# Fitting a nanobody to kinase-associated lipoprotein B

A glutamate, flanked in its helix by another glutamate, a lysine and a valine, marked a mostly polar site on kinase-associated lipoprotein B from Exiguobacterium. Variants of a nanobody were ranked against this target, each compared with the best design so far, the current lead. All structures and shifts in binding came from computation, with no experiment behind them.

Target sequence: MNYIRFTYKTGKYFGRLFAERPQGLVVEVLAVEKHPTQGDLHQPNQVDVPLFHIRTALHQHEKITVSPSVVYAYDGEIPAYPDSLRQAFEKDVERLQNKNPQEDAFVRKCLENYKELETIYAKRWA

Starting nanobody: QVQLVESGGALVQPGGSLRLSCAASGFEVSFGEMRWYRQAPGKEREWVAGISGILATIKYEDSVKGRFTISRDDARNTVYLQMNSLKPEDTAVYYCAKKSYDPSVEYGLYWGQGTQVTVSS

Predicted starting complex, target first:
Amino acid sequence: MNYIRFTYKTGKYFGRLFAERPQGLVVEVLAVEKHPTQGDLHQPNQVDVPLFHIRTALHQHEKITVSPSVVYAYDGEIPAYPDSLRQAFEKDVERLQNKNPQEDAFVRKCLENYKELETIYAKRWA
Amino acid sequence: QVQLVESGGALVQPGGSLRLSCAASGFEVSFGEMRWYRQAPGKEREWVAGISGILATIKYEDSVKGRFTISRDDARNTVYLQMNSLKPEDTAVYYCAKKSYDPSVEYGLYWGQGTQVTVSS
Repeated sequence: MNYIRFTYKTGKYFGRLFAERPQGLVVEVLAVEKHPTQGDLHQPNQVDVPLFHIRTALHQHEKITVSPSVVYAYDGEIPAYPDSLRQAFEKDVERLQNKNPQEDAFVRKCLENYKELETIYAKRWA
Repeated sequence: QVQLVESGGALVQPGGSLRLSCAASGFEVSFGEMRWYRQAPGKEREWVAGISGILATIKYEDSVKGRFTISRDDARNTVYLQMNSLKPEDTAVYYCAKKSYDPSVEYGLYWGQGTQVTVSS
């Protein structure tokens, strides 16, 4: 009943409102809805960038400040964080594989990031 | 365009060994969850083993632990099931499957056509 959905740096999350501040809403991460996109946040869908970032999802219980404009009430069930992270990861990988990585260098580079992300996430979703 | 083709099913004697192969196309086996299932005559299809991710995390159904080994060759995009110490109760059609989050995919699994394994004297 007191849950929210919010967006942070292309990732989407389930969480709860922690505090209201003049600069925005402080929200707490409870689960991952959608994994962040890979690469440069300021040059999306581009391979030819100075640094092709590996972008990780927020940790469970992490608190961040966001604009109220990206926060929505959510009246549903919240999955367990480890399961939510693995599902968000696997769903994005399937989506990228369906985009024909043989012909799309951006997709291939994203998939390379996901290989490393699996190693990073091994403890989070165990 | 996901395709799974099983091969290697045969008639073997109890105590024998057999290696099944699942050649995959349309995706990389190292990224997703690949599973073996089997269906004995008159029974429901049951999960046997799975291998998932770059780290190749492996799980087995209890009755096959120690006898069956799942593995994969990422370069050939192929998953294997090595079956040792075969018993008559292992007789079944064996299916390779890929987990999918596409809502149009029935039960969230792509299936191969199956390969028949028969264990009898």

Residues were numbered sequentially along each chain, not by an antibody scheme. The starting nanobody could not be placed reliably on the target.

Variant 1. E33N, in the nanobody's CDR1 loop, was expected to give a stronger binder and became the current lead. The design now settled into a defined position, with Asn33 just reaching the target's Glu90. Two nearby carboxylates repel each other, so a neutral amide probably relieved a conflict of charge.

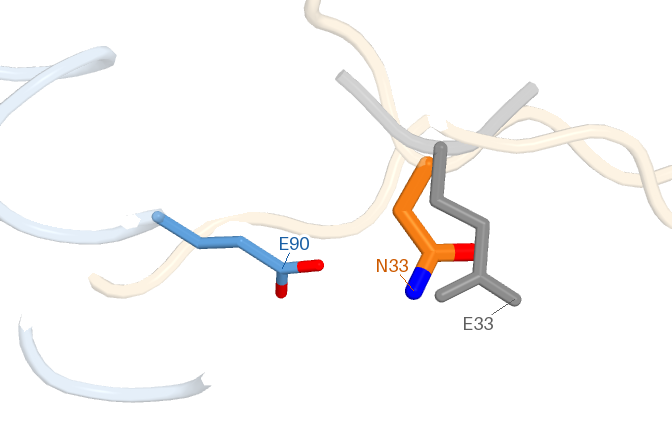
E33N beside target Glu90, with the old side chain in gray, the new one in orange and the target residue in blue. Each close-up shows one of several predicted models, with close polar atoms joined by dashes; the text goes by what most predictions agree on, which may be fewer bonds.

Variant 2. F31K/I54W/D102R was expected to be a much weaker binder and was dropped. In the current lead, Phe31 of CDR1 nestled among the target's Val93, Gln97, Leu111 and Lys115. Ile54 of CDR2 lay against target Lys115 and Glu118, and Asp102 of CDR3 grazed target Glu94. The variant had no dependable placement. Putting a charge in Phe31's largely nonpolar surroundings was a plausible cause, but the substitutions' effects could not be separated.

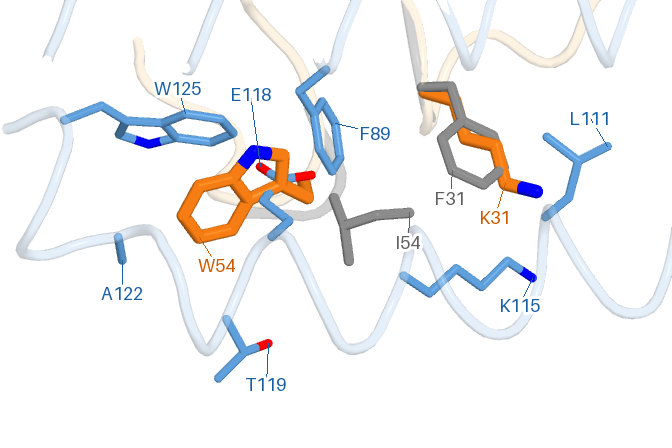
I54W and F31K laid onto the earlier design's pose, with target residues including Phe89, Leu111, Lys115 and Glu118.

Variant 3. Y110R left predicted binding about the same and was not kept. Tyr110, in CDR3, only brushed the target's Glu94, and arginine found no lasting partner. Simply adding positive charge near an acid seemed to offer little.

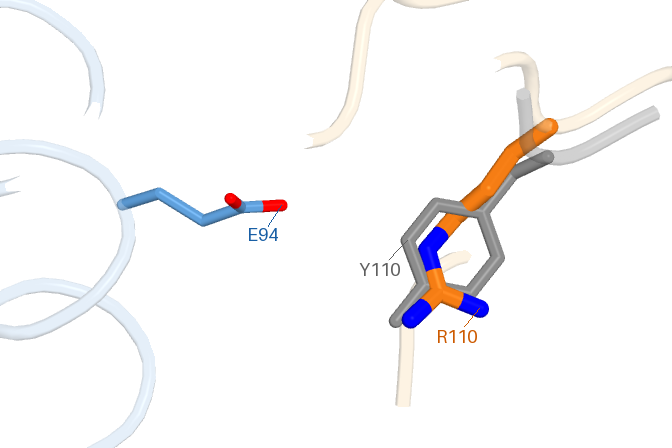
Y110R near target Glu94.

Variant 4. With Y101R, a much weaker binder was expected, and the current lead stood. Tyr101 of CDR3 rested across the target's Gln87, Glu90 and Lys91, hydrogen bonding to Glu90 and, through its backbone, to Glu94. With arginine, no convincing complex formed. A flexible, charged chain apparently could not replace the broad ring, even with acids nearby.

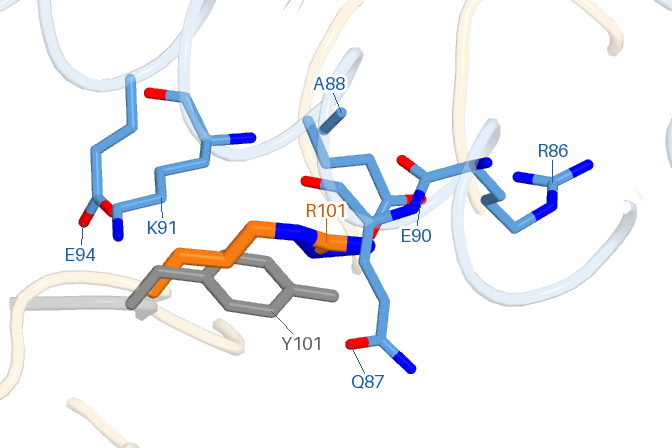
Y101R laid onto the earlier design's pose, with target residues including Gln87, Glu90, Lys91 and Glu94.

Variant 5. Y101N was expected to make a far weaker binder, so tyrosine stayed. The nanobody's position again became uncertain. Asparagine can form hydrogen bonds, but it was probably too short to cover the target surface from Gln87 to Lys91.

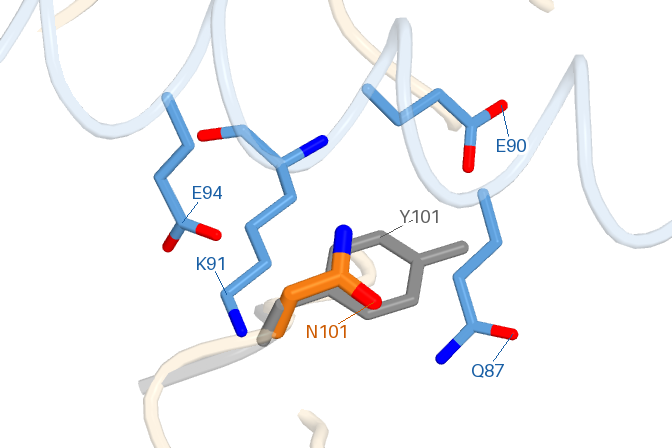
Y101N with target Gln87, Glu90, Lys91 and Glu94.

Variant 6. For K98S, the expectation was a much weaker binder, and it was set aside. Lys98 of CDR3 had formed a salt bridge with the target's Glu94, while the serine variant lacked a reliable binding mode. Serine has neither the reach nor the charge of lysine, suggesting that this pairing helped anchor the loop.

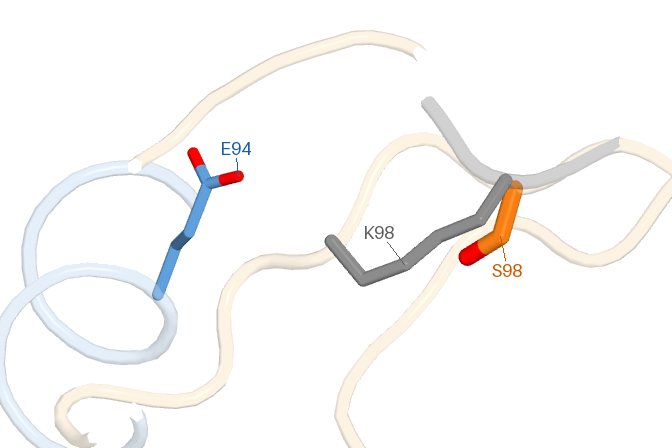
K98S laid onto the earlier design's pose, beside target Glu94.

Variant 7. D102G was expected to be a weaker binder and was not carried forward. Asp102 had only marginal contact with the target's Glu94, yet the glycine variant could not be placed with confidence. The contacts did not explain this, though glycine may have loosened CDR3.

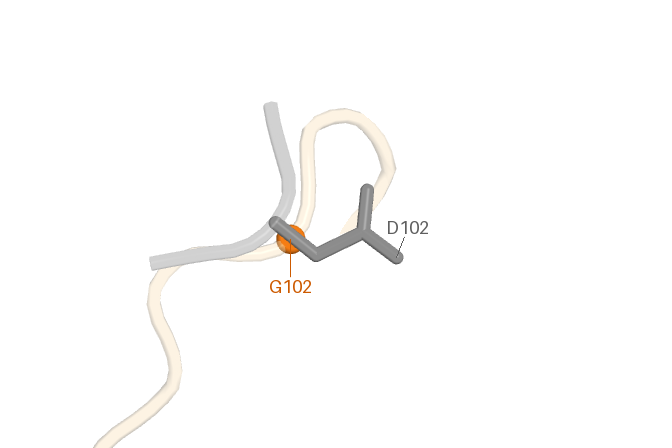
D102G, with no target residue close enough to be drawn.

Variant 8. L55H/K98Y/S100Y gave what was expected to be a far weaker binder, leaving the current lead unchanged. Leu55 of CDR2 had leaned on the target's Glu118 and made a backbone hydrogen bond to it, while Lys98 and Ser100 both bonded to target Glu94. No clear arrangement emerged afterward. Given K98S, losing the lysine might have sufficed, although the other substitutions could also have contributed.

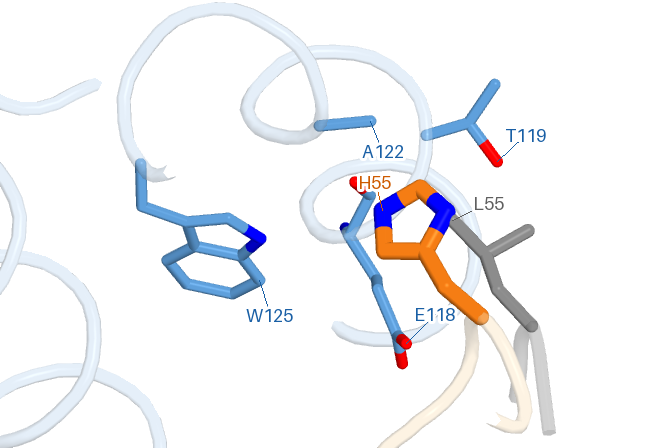
L55H laid onto the earlier design's pose, with target Glu118, Thr119, Ala122 and Trp125.

Variant 9. G53K/L55R/D102Y was expected to be a much weaker binder and was discarded. Gly53 and Leu55 of CDR2 had sat by the target's Glu118, and Asp102 at the fringe of target Glu94. Although positive side chains might seem suited to Glu118, the variant found no settled position. Crowding or altered loop shape was possible, with no single substitution clearly responsible.

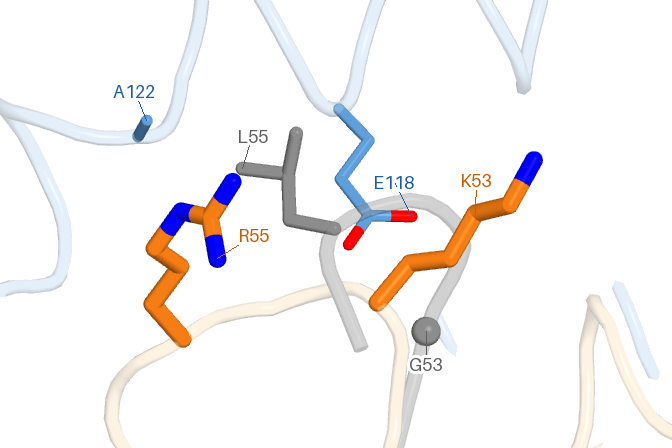
L55R and G53K laid onto the earlier design's pose, near target Glu118 and Ala122.

Variant 10. With I54H, the nanobody was expected to be a much stronger binder, and this became the current lead. Like isoleucine, His54 lay against the target's Lys115 and made a backbone hydrogen bond to Glu118, though its close packing with Glu118 was gone. These contacts did not account for so large a gain. A polar ring may have suited the charged neighbors better than a hydrocarbon.

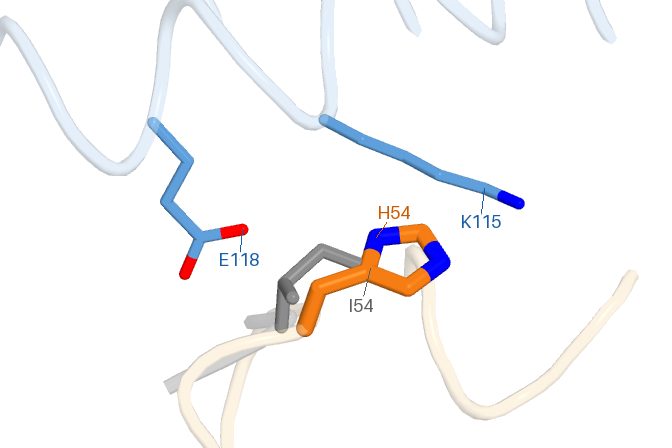
I54H with target Lys115 and Glu118.

Variant 11. G32A/N33L/S52R was expected to be a stronger binder, and all three substitutions were kept. In CDR2, Ser52 had scarcely reached the target, whereas Arg52 formed a salt bridge with its Glu90 and lay against its Arg86 despite their like charges. Asn33 had by now been hydrogen bonding to Glu90, but neither Leu33 nor Ala32 made steady contact. Elsewhere, Phe31 traded target Gln97 for Tyr114, and His54 gained packing and another hydrogen bond with target Glu118 as Leu55 lost its hold there. The salt bridge was a likely contributor, though it was not introduced alone.

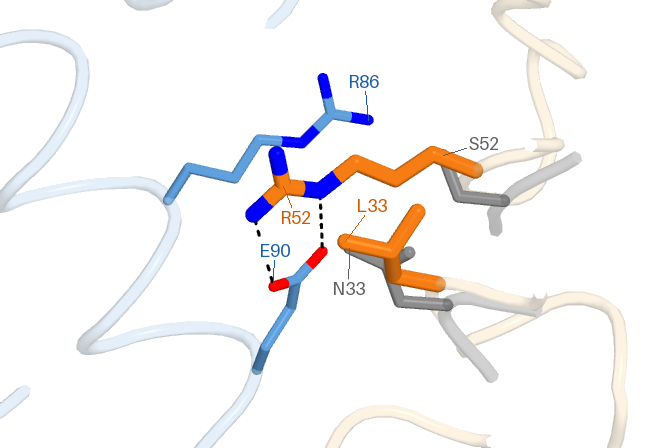
S52R and N33L with target Arg86 and Glu90.

Variant 12. For Y101H, a much weaker binder was expected, and the current lead remained. Histidine preserved the hydrogen bonds to the target's Glu90 and Glu94 and still met Lys91, but no longer covered Gln87. Phe31 also shifted from target Tyr114 back to Gln97. Together with the arginine and asparagine results, this suggested that tyrosine's larger aromatic surface mattered beyond its hydrogen bonds.

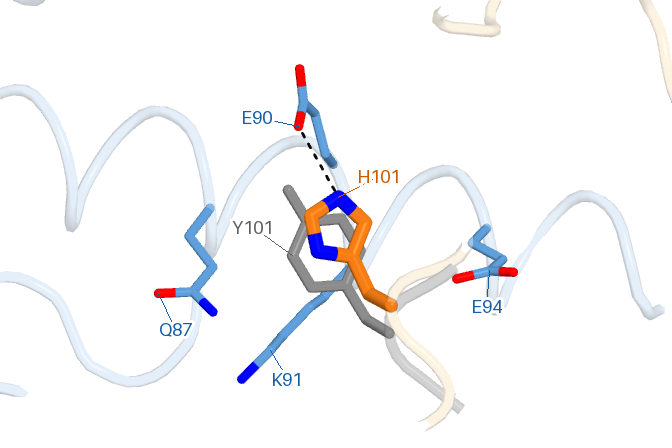
Y101H with target Gln87, Glu90, Lys91 and Glu94.

Variant 13. F27N was expected to bind about as well as the current lead and was not adopted. Phe27 of CDR1 had skimmed the target's Gln97, while Asn27 hydrogen bonded to the target's Asn98. Meanwhile, His54 lost part of its grip on target Glu118 and Leu55 regained contact there, so gains and losses may have canceled.

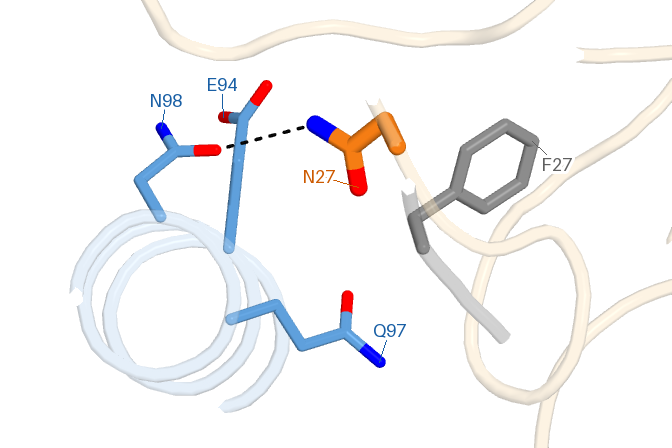
F27N with target Glu94, Gln97 and Asn98.

Variant 14. R52K was expected to yield a far weaker binder, so arginine was retained. Lysine kept both the salt bridge to the target's Glu90 and the contact with its Arg86, leaving the size of the drop unexplained. Arginine's flat guanidinium group can stack against another arginine, and it may have fitted here in a way lysine could not.

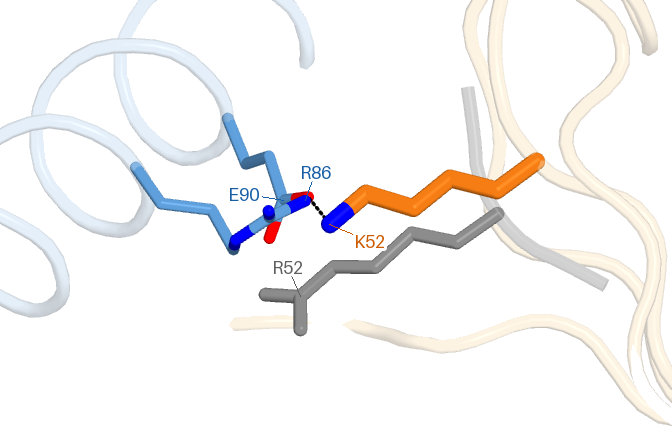
R52K with target Arg86 and Glu90.

Variant 15. With K99D, the design was expected to be a weaker binder and was passed over. Both side chains at this CDR3 position made only glancing contact with the target's Glu94. Reversing the charge near that acid may have introduced repulsion, which needs no close contact.

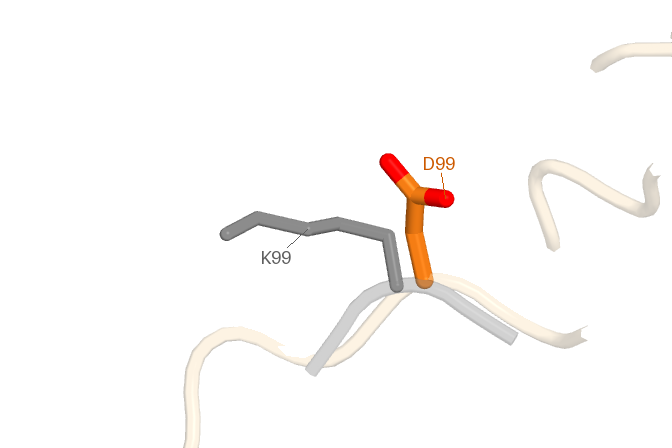
K99D, with no target residue near enough to be shown.

Variant 16. L55Y made little difference to expected binding, and the current lead stayed. Leu55 lightly touched the target's Glu118 and Ala122, while tyrosine rested on Thr119 and Ala122 and hydrogen bonded to Thr119. Extra contact at this edge of the site apparently added little.

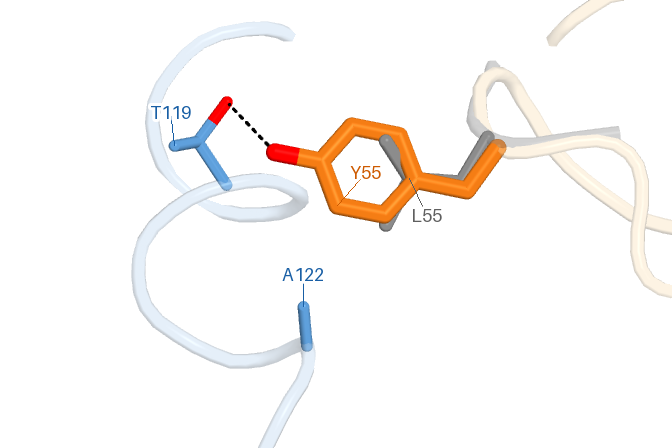
L55Y with target Thr119 and Ala122.

The best design overall was variant 11, which differed from the start by G32A/E33L/S52R/I54H. It was expected to be a much stronger binder than the starting nanobody, although confidence in its modelled interface was only moderate.

Final nanobody: QVQLVESGGALVQPGGSLRLSCAASGFEVSFALMRWYRQAPGKEREWVAGIRGHLATIKYEDSVKGRFTISRDDARNTVYLQMNSLKPEDTAVYYCAKKSYDPSVEYGLYWGQGTQVTVSS

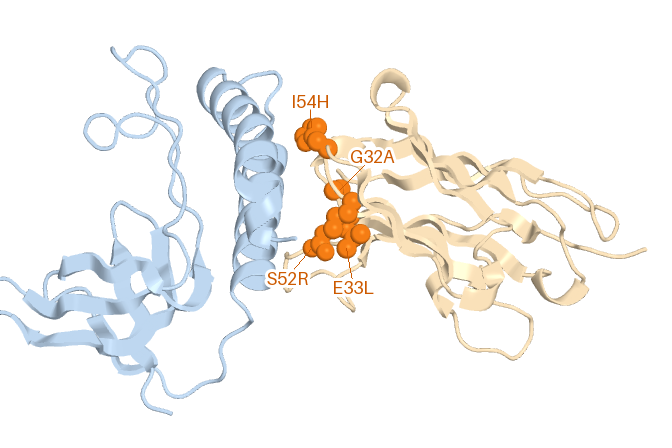
The whole final complex, with the target in pale blue, the binder in pale orange and side chains that differ from the start as orange spheres.

The predictions favored a binder that gave the target's Glu90, Glu94 and Glu118 well-placed partners. In CDR3, that meant a long positive side chain, Lys98, and a small hydrogen bonding one, Ser100, at Glu94, with the aromatic Tyr101 spanning target Gln87, Glu90 and Lys91. In CDR2, it meant arginine rather than lysine at position 52 for Glu90, and the polar ring of His54 by target Lys115 and Glu118. In CDR1, Phe31 supplied a hydrophobic ring for target Val93, Leu111, Tyr114 and Lys115, though it was never changed alone.

The predictions argued against acids at binder positions 33 and 99, glycine at 102, and the tested replacements for Lys98 and Tyr101. New hydrogen bonds at the rim, from positions 27 or 55, brought no clear gain in predicted binding.